# Editing a minibinder against a Streptomyces single-stranded DNA-binding protein

Our target was a single-stranded DNA-binding protein from Streptomyces.

Target sequence: MNETMVCVVGNVATQPVCRELSTGSSARFRLAVTSRYWDREKNEWTDGHTNFFTVWARRTLAANVASSVSLGDPVVVQGRLKVRTEQRDGQSRASADVDAVAIGHDLSRGTSAFRRTPRGEAPGADRPPSQPEPTWETPPPGDRLDPAAELRPEPAGVT

Starting minibinder: SAEALRRGQRAVRVLAPYLVHAARNGEEDEQAPVAPRMSPRIRRFFGRQVLRHGRGLSRLETRRLIRIIEEFDRAAPSAEFRELLAELRARQ

The predicted pose of the binder on its target:
């Protein structure tokens, strides 16, 4: 079956809580996605309509969301969209659910501190960050080889 | 602190309209009705936001919103939630 993959950006509208089910960890929260438009009279960006999504996180993502994401936080959610229609009080109502694949803080709106998941310490999480290595980025004339020396830089893999 | 106050206000600006949306659409049983911890000052701001966003709700929708706030007051009793409930009940 074809899945509808979406990337939605908004603010957490209910506090995520991780619960343990027989199928593993699960967390749910609502996400508010507000459109913005330029208001010519005020010469400023103005908030428009808000859509609400239900975001579902499972297994390891559920625990990580519950410990990392709080009510009000700006987030990006990538996942599978499902739209359901229900009858309530004689009216059809649609709800939008996202089964999340990835969730992160929206860094255009602030900073976030990352910590790697500790459980099952990645096998091969060779603990040296240290790769004291590489010395290459400024050379010794003729030898700068490896961009991997600085821990950070591997953003240096930026091109 | 000033930082904590701003953070609480930002959270309330998202939560309050969501609760009104849930009441309008009959979705209150699908959200975890976990009352977030709030200082009294944040609870007063929350009440103002709920009253503002809740203008124009029908009697049924207002009753649903009342039930949501009753759960918050049950979980963390406060004068601010009871004042909010009184205002919402007056609208019915």
């Amino acid at each position: 079956m074809n899945e509808t993959m979406v990337c939605v950006v908004g603010n957490v509208a209910t506090q995520p809580v991780c619960r343990e089910l027989s199928t593993g960890s699960s967390a749910r929260f609502r996400l508010a996605v507000t459109s913005r438009y330029w208001d010519r009279e005020k010469n400023e960006w103005t908030d428009g309509h808000t859509n609400f999504f239900t975001v579902w996180a499972r297994r390891t993502l559920a625990a990580n969301v519950a410990s990392s994401v709080s009510l009000g936080d700006p987030v990006v959610v990538q996942g599978r969209l499902k739209v359901r229609t229900e009858q309530r009080d004689g009216q059809s109502r649609a709800s939008a659910d996202v089964d999340a694949v990835a969730i992160g803080h929206d860094l255009s709106r602030g900073t976030s501190a990352f910590r790697r998941t500790p459980r099952g310490e990645a096998p091969g999480a060779d603990r040296p960050p240290s790769q004291p290595e590489p010395t290459w980025e400024t050379p010794p004339p003729g030898d700068r080889l490896d961009p991997a020396a600085e821990l950070r830089p591997e953003p240096a893999g930026v091109t | 602190s000033a930082e904590a106050l701003r953070r609480g206000q930002r959270a309330v600006r998202v939560l309050a309209p969501y609760l009104v949306h849930a009441a309008r659409n009959g979705e209150e049983d699908e959200q975890a009705p976990v009352a977030p911890r709030m200082s009294p000052r944040i609870r007063r701001f929350f009440g103002r936001q709920v009253l503002r966003h809740g203008r124009g709700l029908s009697r049924l929708e207002t009753r649903r919103l009342i039930r949501i706030i009753e759960e918050f007051d049950r979980a963390a009793p406060s004068a601010e939630f009871r004042e909010l409930l009184a205002e919402l009940r007056a609208r019915q």

The structures and outcomes here all came from a prediction model, not from measurement, and real binding may differ.

## The middle of helix 1

We began in the binder's first helix, where introducing Val14→Ala was predicted to leave binding intact. Valine had rested against the target's Asn11 and Ala13, while the shorter alanine reached only Ala13. Elsewhere, binder Gln31 gained a hydrogen bond to target Arg19. Valine's extra reach apparently counted for little, and the starting design remained our template, the best design so far.

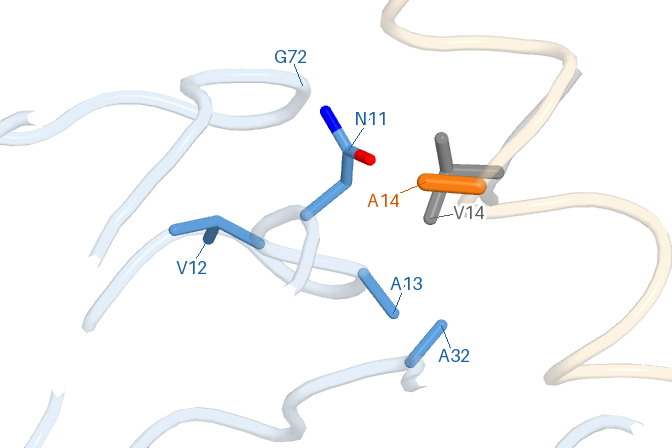
Binder Val14→Ala near target Asn11 and Ala13, with the old side chain in gray, the new one in orange and the target's residues in blue. In every panel, a dashed line is a polar contact in that particular model; the text follows the consensus of the predictions, so the two can differ.

With Tyr18→Asp and Glu30→Gln made together, predicted binding was severely compromised. The binder's Tyr18 had lain against target Ala13, Thr14, Arg30 and Phe52, and hydrogen-bonded to that arginine. Aspartate formed a salt bridge with the arginine but lost Thr14. In the binder's loop, Glu30 had only grazed target Arg28, and its replacement hydrogen-bonded to target Thr54. Losing the broad aromatic ring was a plausible cause, but this candidate could not separate the two edits, and both were dropped.

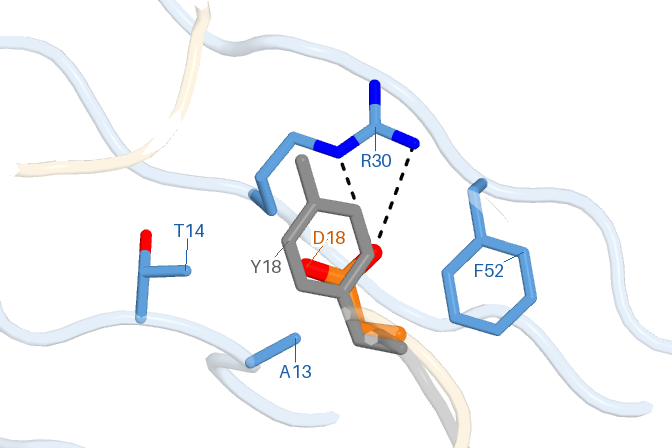
Binder Tyr18→Asp among target Ala13, Thr14, Arg30 and Phe52.

The modelled interaction between the target and the Val14→Phe variant benefited. Phenylalanine touched the same target residues as valine, Asn11 and Ala13, so the gain did not come from a new partner. Perhaps its large, flat ring covered that patch more fully. This candidate became the template.

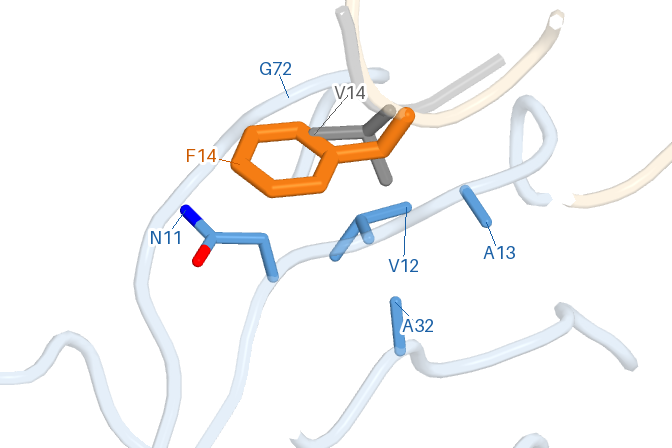
Binder Val14→Phe beside target Asn11 and Ala13.

In the event of Phe14→Met, affinity was expected to decrease. Methionine still reached target Asn11 and Ala13, so the contacts alone did not explain the drop. It is hydrophobic too, but slender and flexible, which suggested that the ring's shape or rigidity mattered. We kept phenylalanine.

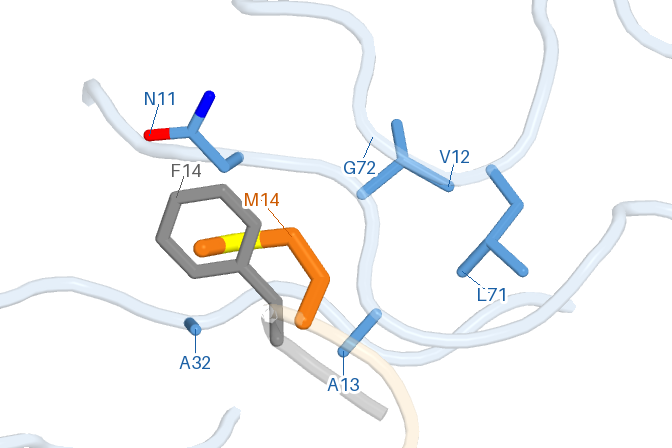
Binder Phe14→Met with target Asn11, Ala13 and their neighbors.

## Along helix 1 and its edges

For Ala11→Gly with Pro17→Ala, both in helix 1, the model expected binding to rise. The binder's Ala11 had sat against target Leu71, whereas glycine only brushed Leu71 and Gly72. Position 17 skimmed target Phe52 both before and after, and binder Tyr18 lost its contact with target Ala13.

Nothing in those contacts accounted for a gain. Proline cannot donate a backbone hydrogen bond, so removing it may have relaxed the helix, and glycine may have let the helix settle closer. Neither edit was tried alone, and both entered the template.

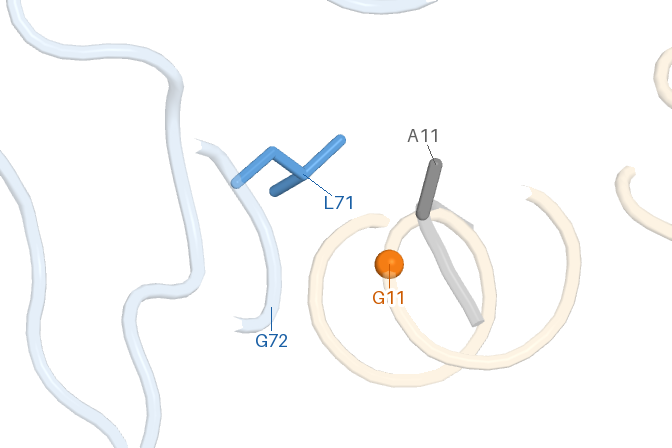
Binder Ala11→Gly next to target Leu71 and Gly72.

Introducing Phe14→Ala was predicted to lower binding. Alanine held on to target Ala13 but lost Asn11, and the binder shifted on the target. Remember that alanine had been about as good as valine here. It now had to replace a ring, which seemed to supply something neither small residue could. The template stood.

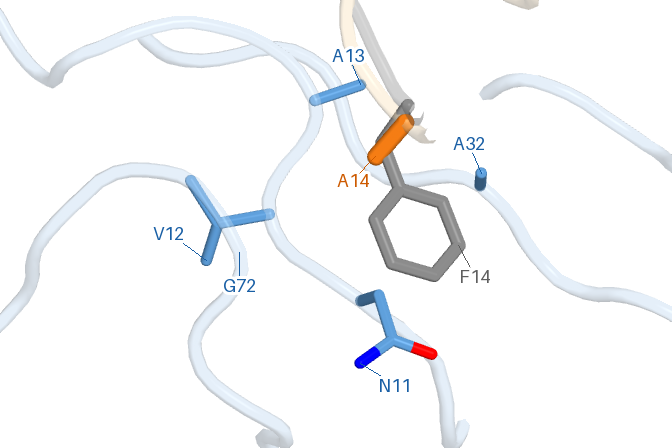
Binder Phe14→Ala facing target Asn11 and Ala13.

With Ala4→Glu and Gly8→Asp, computed binding was essentially untouched. Both positions lay early in helix 1 and had no lasting contact with the target before or after. The added negative charges presumably faced solvent, and we did not carry them forward.

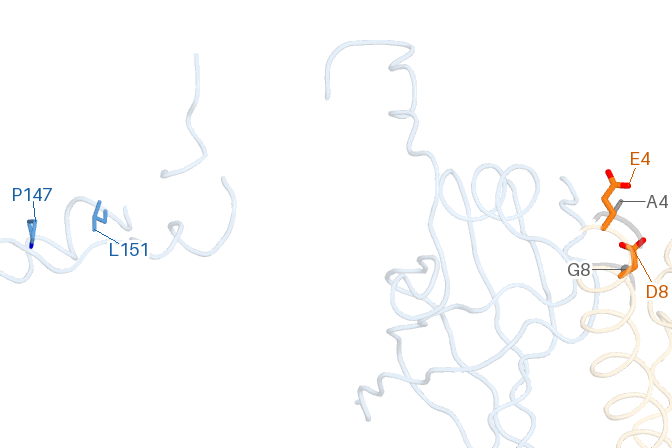
Binder Ala4→Glu and Gly8→Asp, shown with target Pro147 and Leu151.

The predicted interaction with the His21→Tyr variant was largely unaffected. Farther along the helix, the binder's histidine had leaned on target Phe52, and tyrosine did the same. Either ring could apparently serve, and the hydroxyl found no hydrogen-bond partner on the target. Histidine stayed.

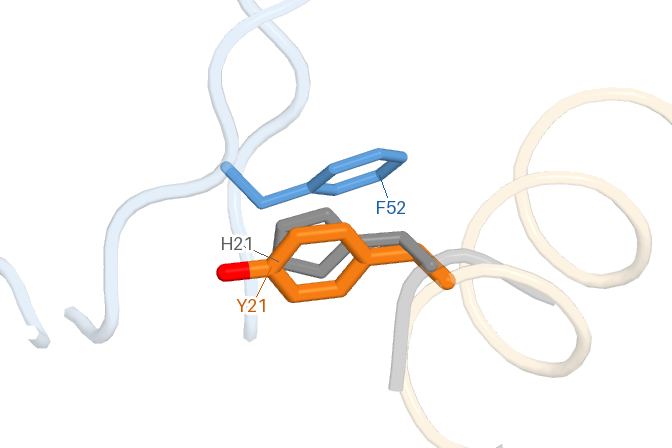
Binder His21→Tyr against target Phe52.

In the event of Leu15→Ala together with Pro33→Lys, modelled affinity decreased sharply. In helix 1, the binder's Leu15 had met target Leu71, and alanine still did, though with much less hydrophobic surface to offer. In the loop, binder Pro33 had rested on target Thr14, while lysine made no stable contact. The binder's placement also changed.

Trimming the leucine could have weakened an anchor. Equally, lysine could have loosened the loop or sat poorly near the target's arginines. We could not apportion the loss, and neither edit was kept.

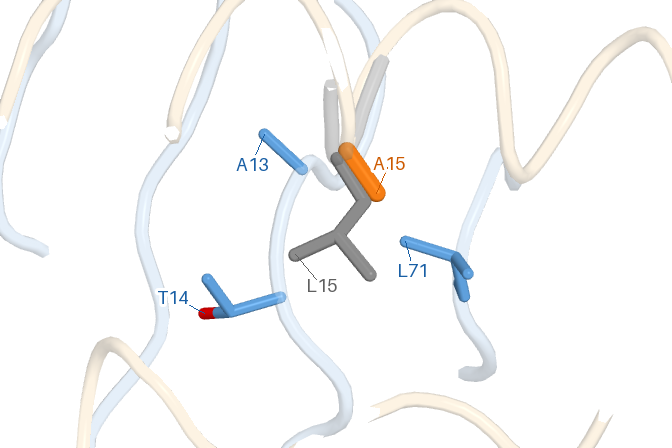
Binder Leu15→Ala near target Ala13, Thr14 and Leu71.

For Ala17→Asn, the model expected binding to hold. The binder's alanine had scarcely reached target Phe52, and asparagine made fuller contact. That brought no clear benefit, perhaps because a polar amide gains little against a hydrophobic ring. The template kept alanine.

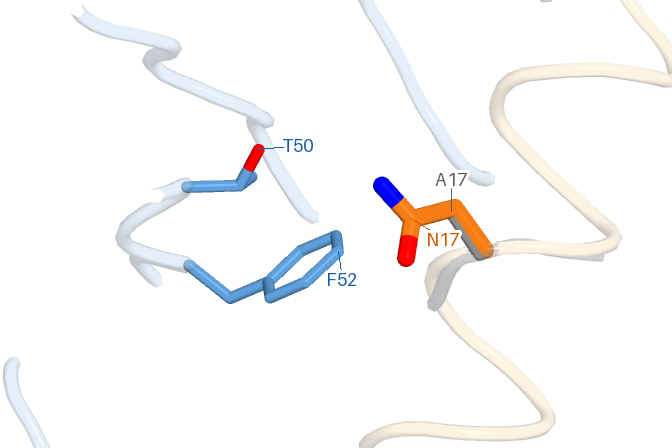
Binder Ala17→Asn beside target Thr50 and Phe52.

## The loop after helix 1

Introducing Pro36→Val was predicted to raise binding. The binder's proline had pressed against target Leu71, and valine made only a glancing contact, so we had to look along the loop for an explanation. The backbone of binder Glu28 gained a hydrogen bond to target Arg30, and binder Gln31 gained one to the backbone of target Gln15. Meanwhile, binder Pro33 came away from target Thr14.

Releasing proline's constraint may have let the loop adopt a shape better suited to those bonds. This candidate became the template.

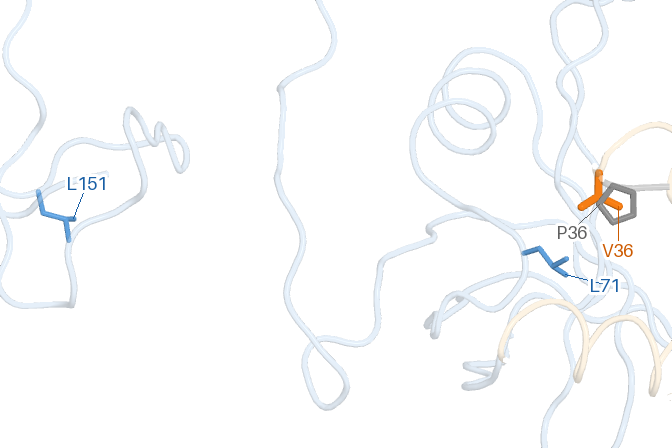
Binder Pro36→Val with target Leu71 and Leu151.

With Asp29→Thr, expected binding was more or less untouched. This loop aspartate had formed salt bridges with target Arg28 and Arg30, while threonine merely grazed Arg28. Elsewhere, binder Phe14 picked up target Ala32. That contact may have compensated, or the bridges may have been worth little, as often happens when charges are exposed to water. We retained aspartate.

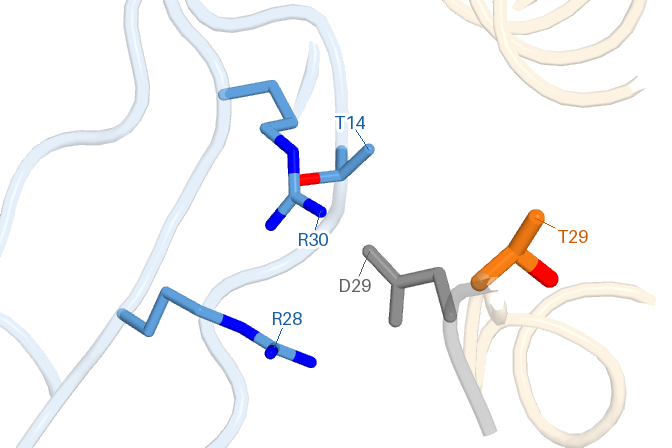
Binder Asp29→Thr near target Thr14, Arg28 and Arg30.

## The binding face of helix 1

The computed interaction with the Phe14→Asn variant suffered. Like alanine, asparagine touched target Ala13 but gave up the contact phenylalanine had made with Asn11. Its amide formed no hydrogen bond to the target in return. This fitted the idea that the patch rewarded a broad nonpolar face, and phenylalanine stayed.

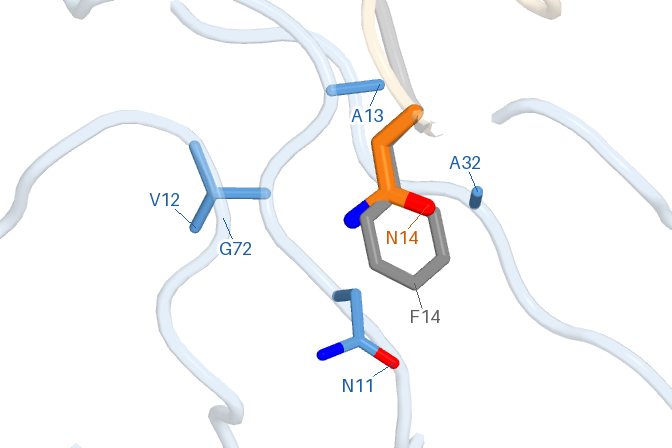
Binder Phe14→Asn opposite target Asn11 and Ala13.

In the event of Tyr18→Asp, this time alone, predicted affinity decreased. In this template, tyrosine lay across target Thr14, Arg30 and Phe52 and hydrogen-bonded to Arg30. Aspartate kept Arg30 and Phe52, made a salt bridge to the arginine, and traded Thr14 for Ala13. The loop hydrogen bonds from binder Glu28 to target Arg30 and from binder Gln31 to target Gln15 both disappeared.

So a matching charge did not make up for the ring, which may also have helped position the arginine and the loop. The loss was smaller than when Glu30→Gln had come along, but the template differed too, so we could not assign the difference to that edit. Tyrosine stayed.

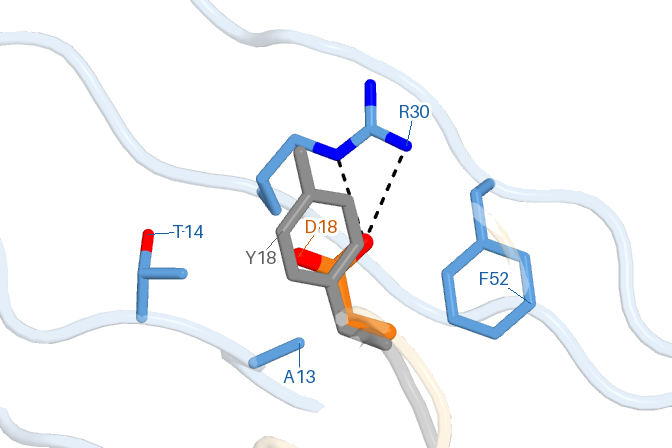
Binder Tyr18→Asp with target Ala13, Thr14, Arg30 and Phe52.

For Val12→Thr, the model expected binding to stay about where it was. Both of these similarly shaped side chains only brushed target Leu71, and binder Phe14 again picked up target Ala32. A position so near the edge apparently tolerated a hydroxyl, and the template was unchanged.

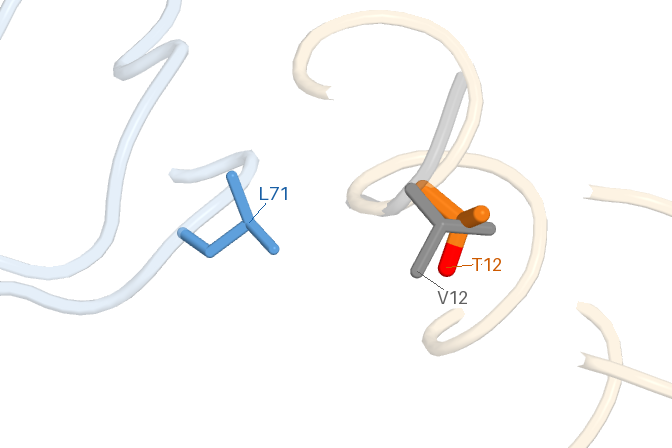
Binder Val12→Thr near target Leu71.

## What the target wants from a binder

The best design carried Ala11→Gly, Val14→Phe, Pro17→Ala and Pro36→Val. Its predicted binding was far better than that of the starting design, and the model was confident in its interface.

Final sequence: SAEALRRGQRGVRFLAAYLVHAARNGEEDEQAPVAVRMSPRIRRFFGRQVLRHGRGLSRLETRRLIRIIEEFDRAAPSAEFRELLAELRARQ

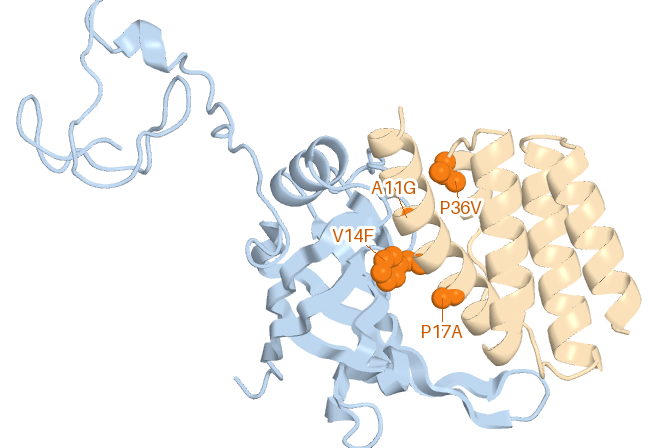
The whole final complex, with the target in pale blue, the binder in pale orange and the side chains that differ from the start as orange spheres.

The predictions favored aromatic rings along helix 1. Binder position 14, over target Asn11 and Ala13, did best with phenylalanine, ahead of valine, alanine, methionine and asparagine. Position 18 preferred tyrosine to aspartate for lying across target Thr14, Arg30 and Phe52 while hydrogen-bonding to the arginine. Position 21 accepted histidine or tyrosine against target Phe52. Leucine at 15, against target Leu71, looked worth preserving, although it was only changed as part of a pair.

They also favored glycine at 11 with alanine at 17, and valine at 36, which came with new hydrogen bonds from the binder's Glu28 backbone and Gln31 to the target. The salt bridges from binder Asp29 appeared dispensable, and positions 4, 8 and 12 tolerated the polar residues tried. Binder Arg24, Ala35 and Arg64 also met the target but were never varied.

The edits to avoid, by these predictions, were smaller or more flexible replacements for Phe14, the pairing of Leu15→Ala with Pro33→Lys, and giving up the Tyr18 ring for a salt bridge.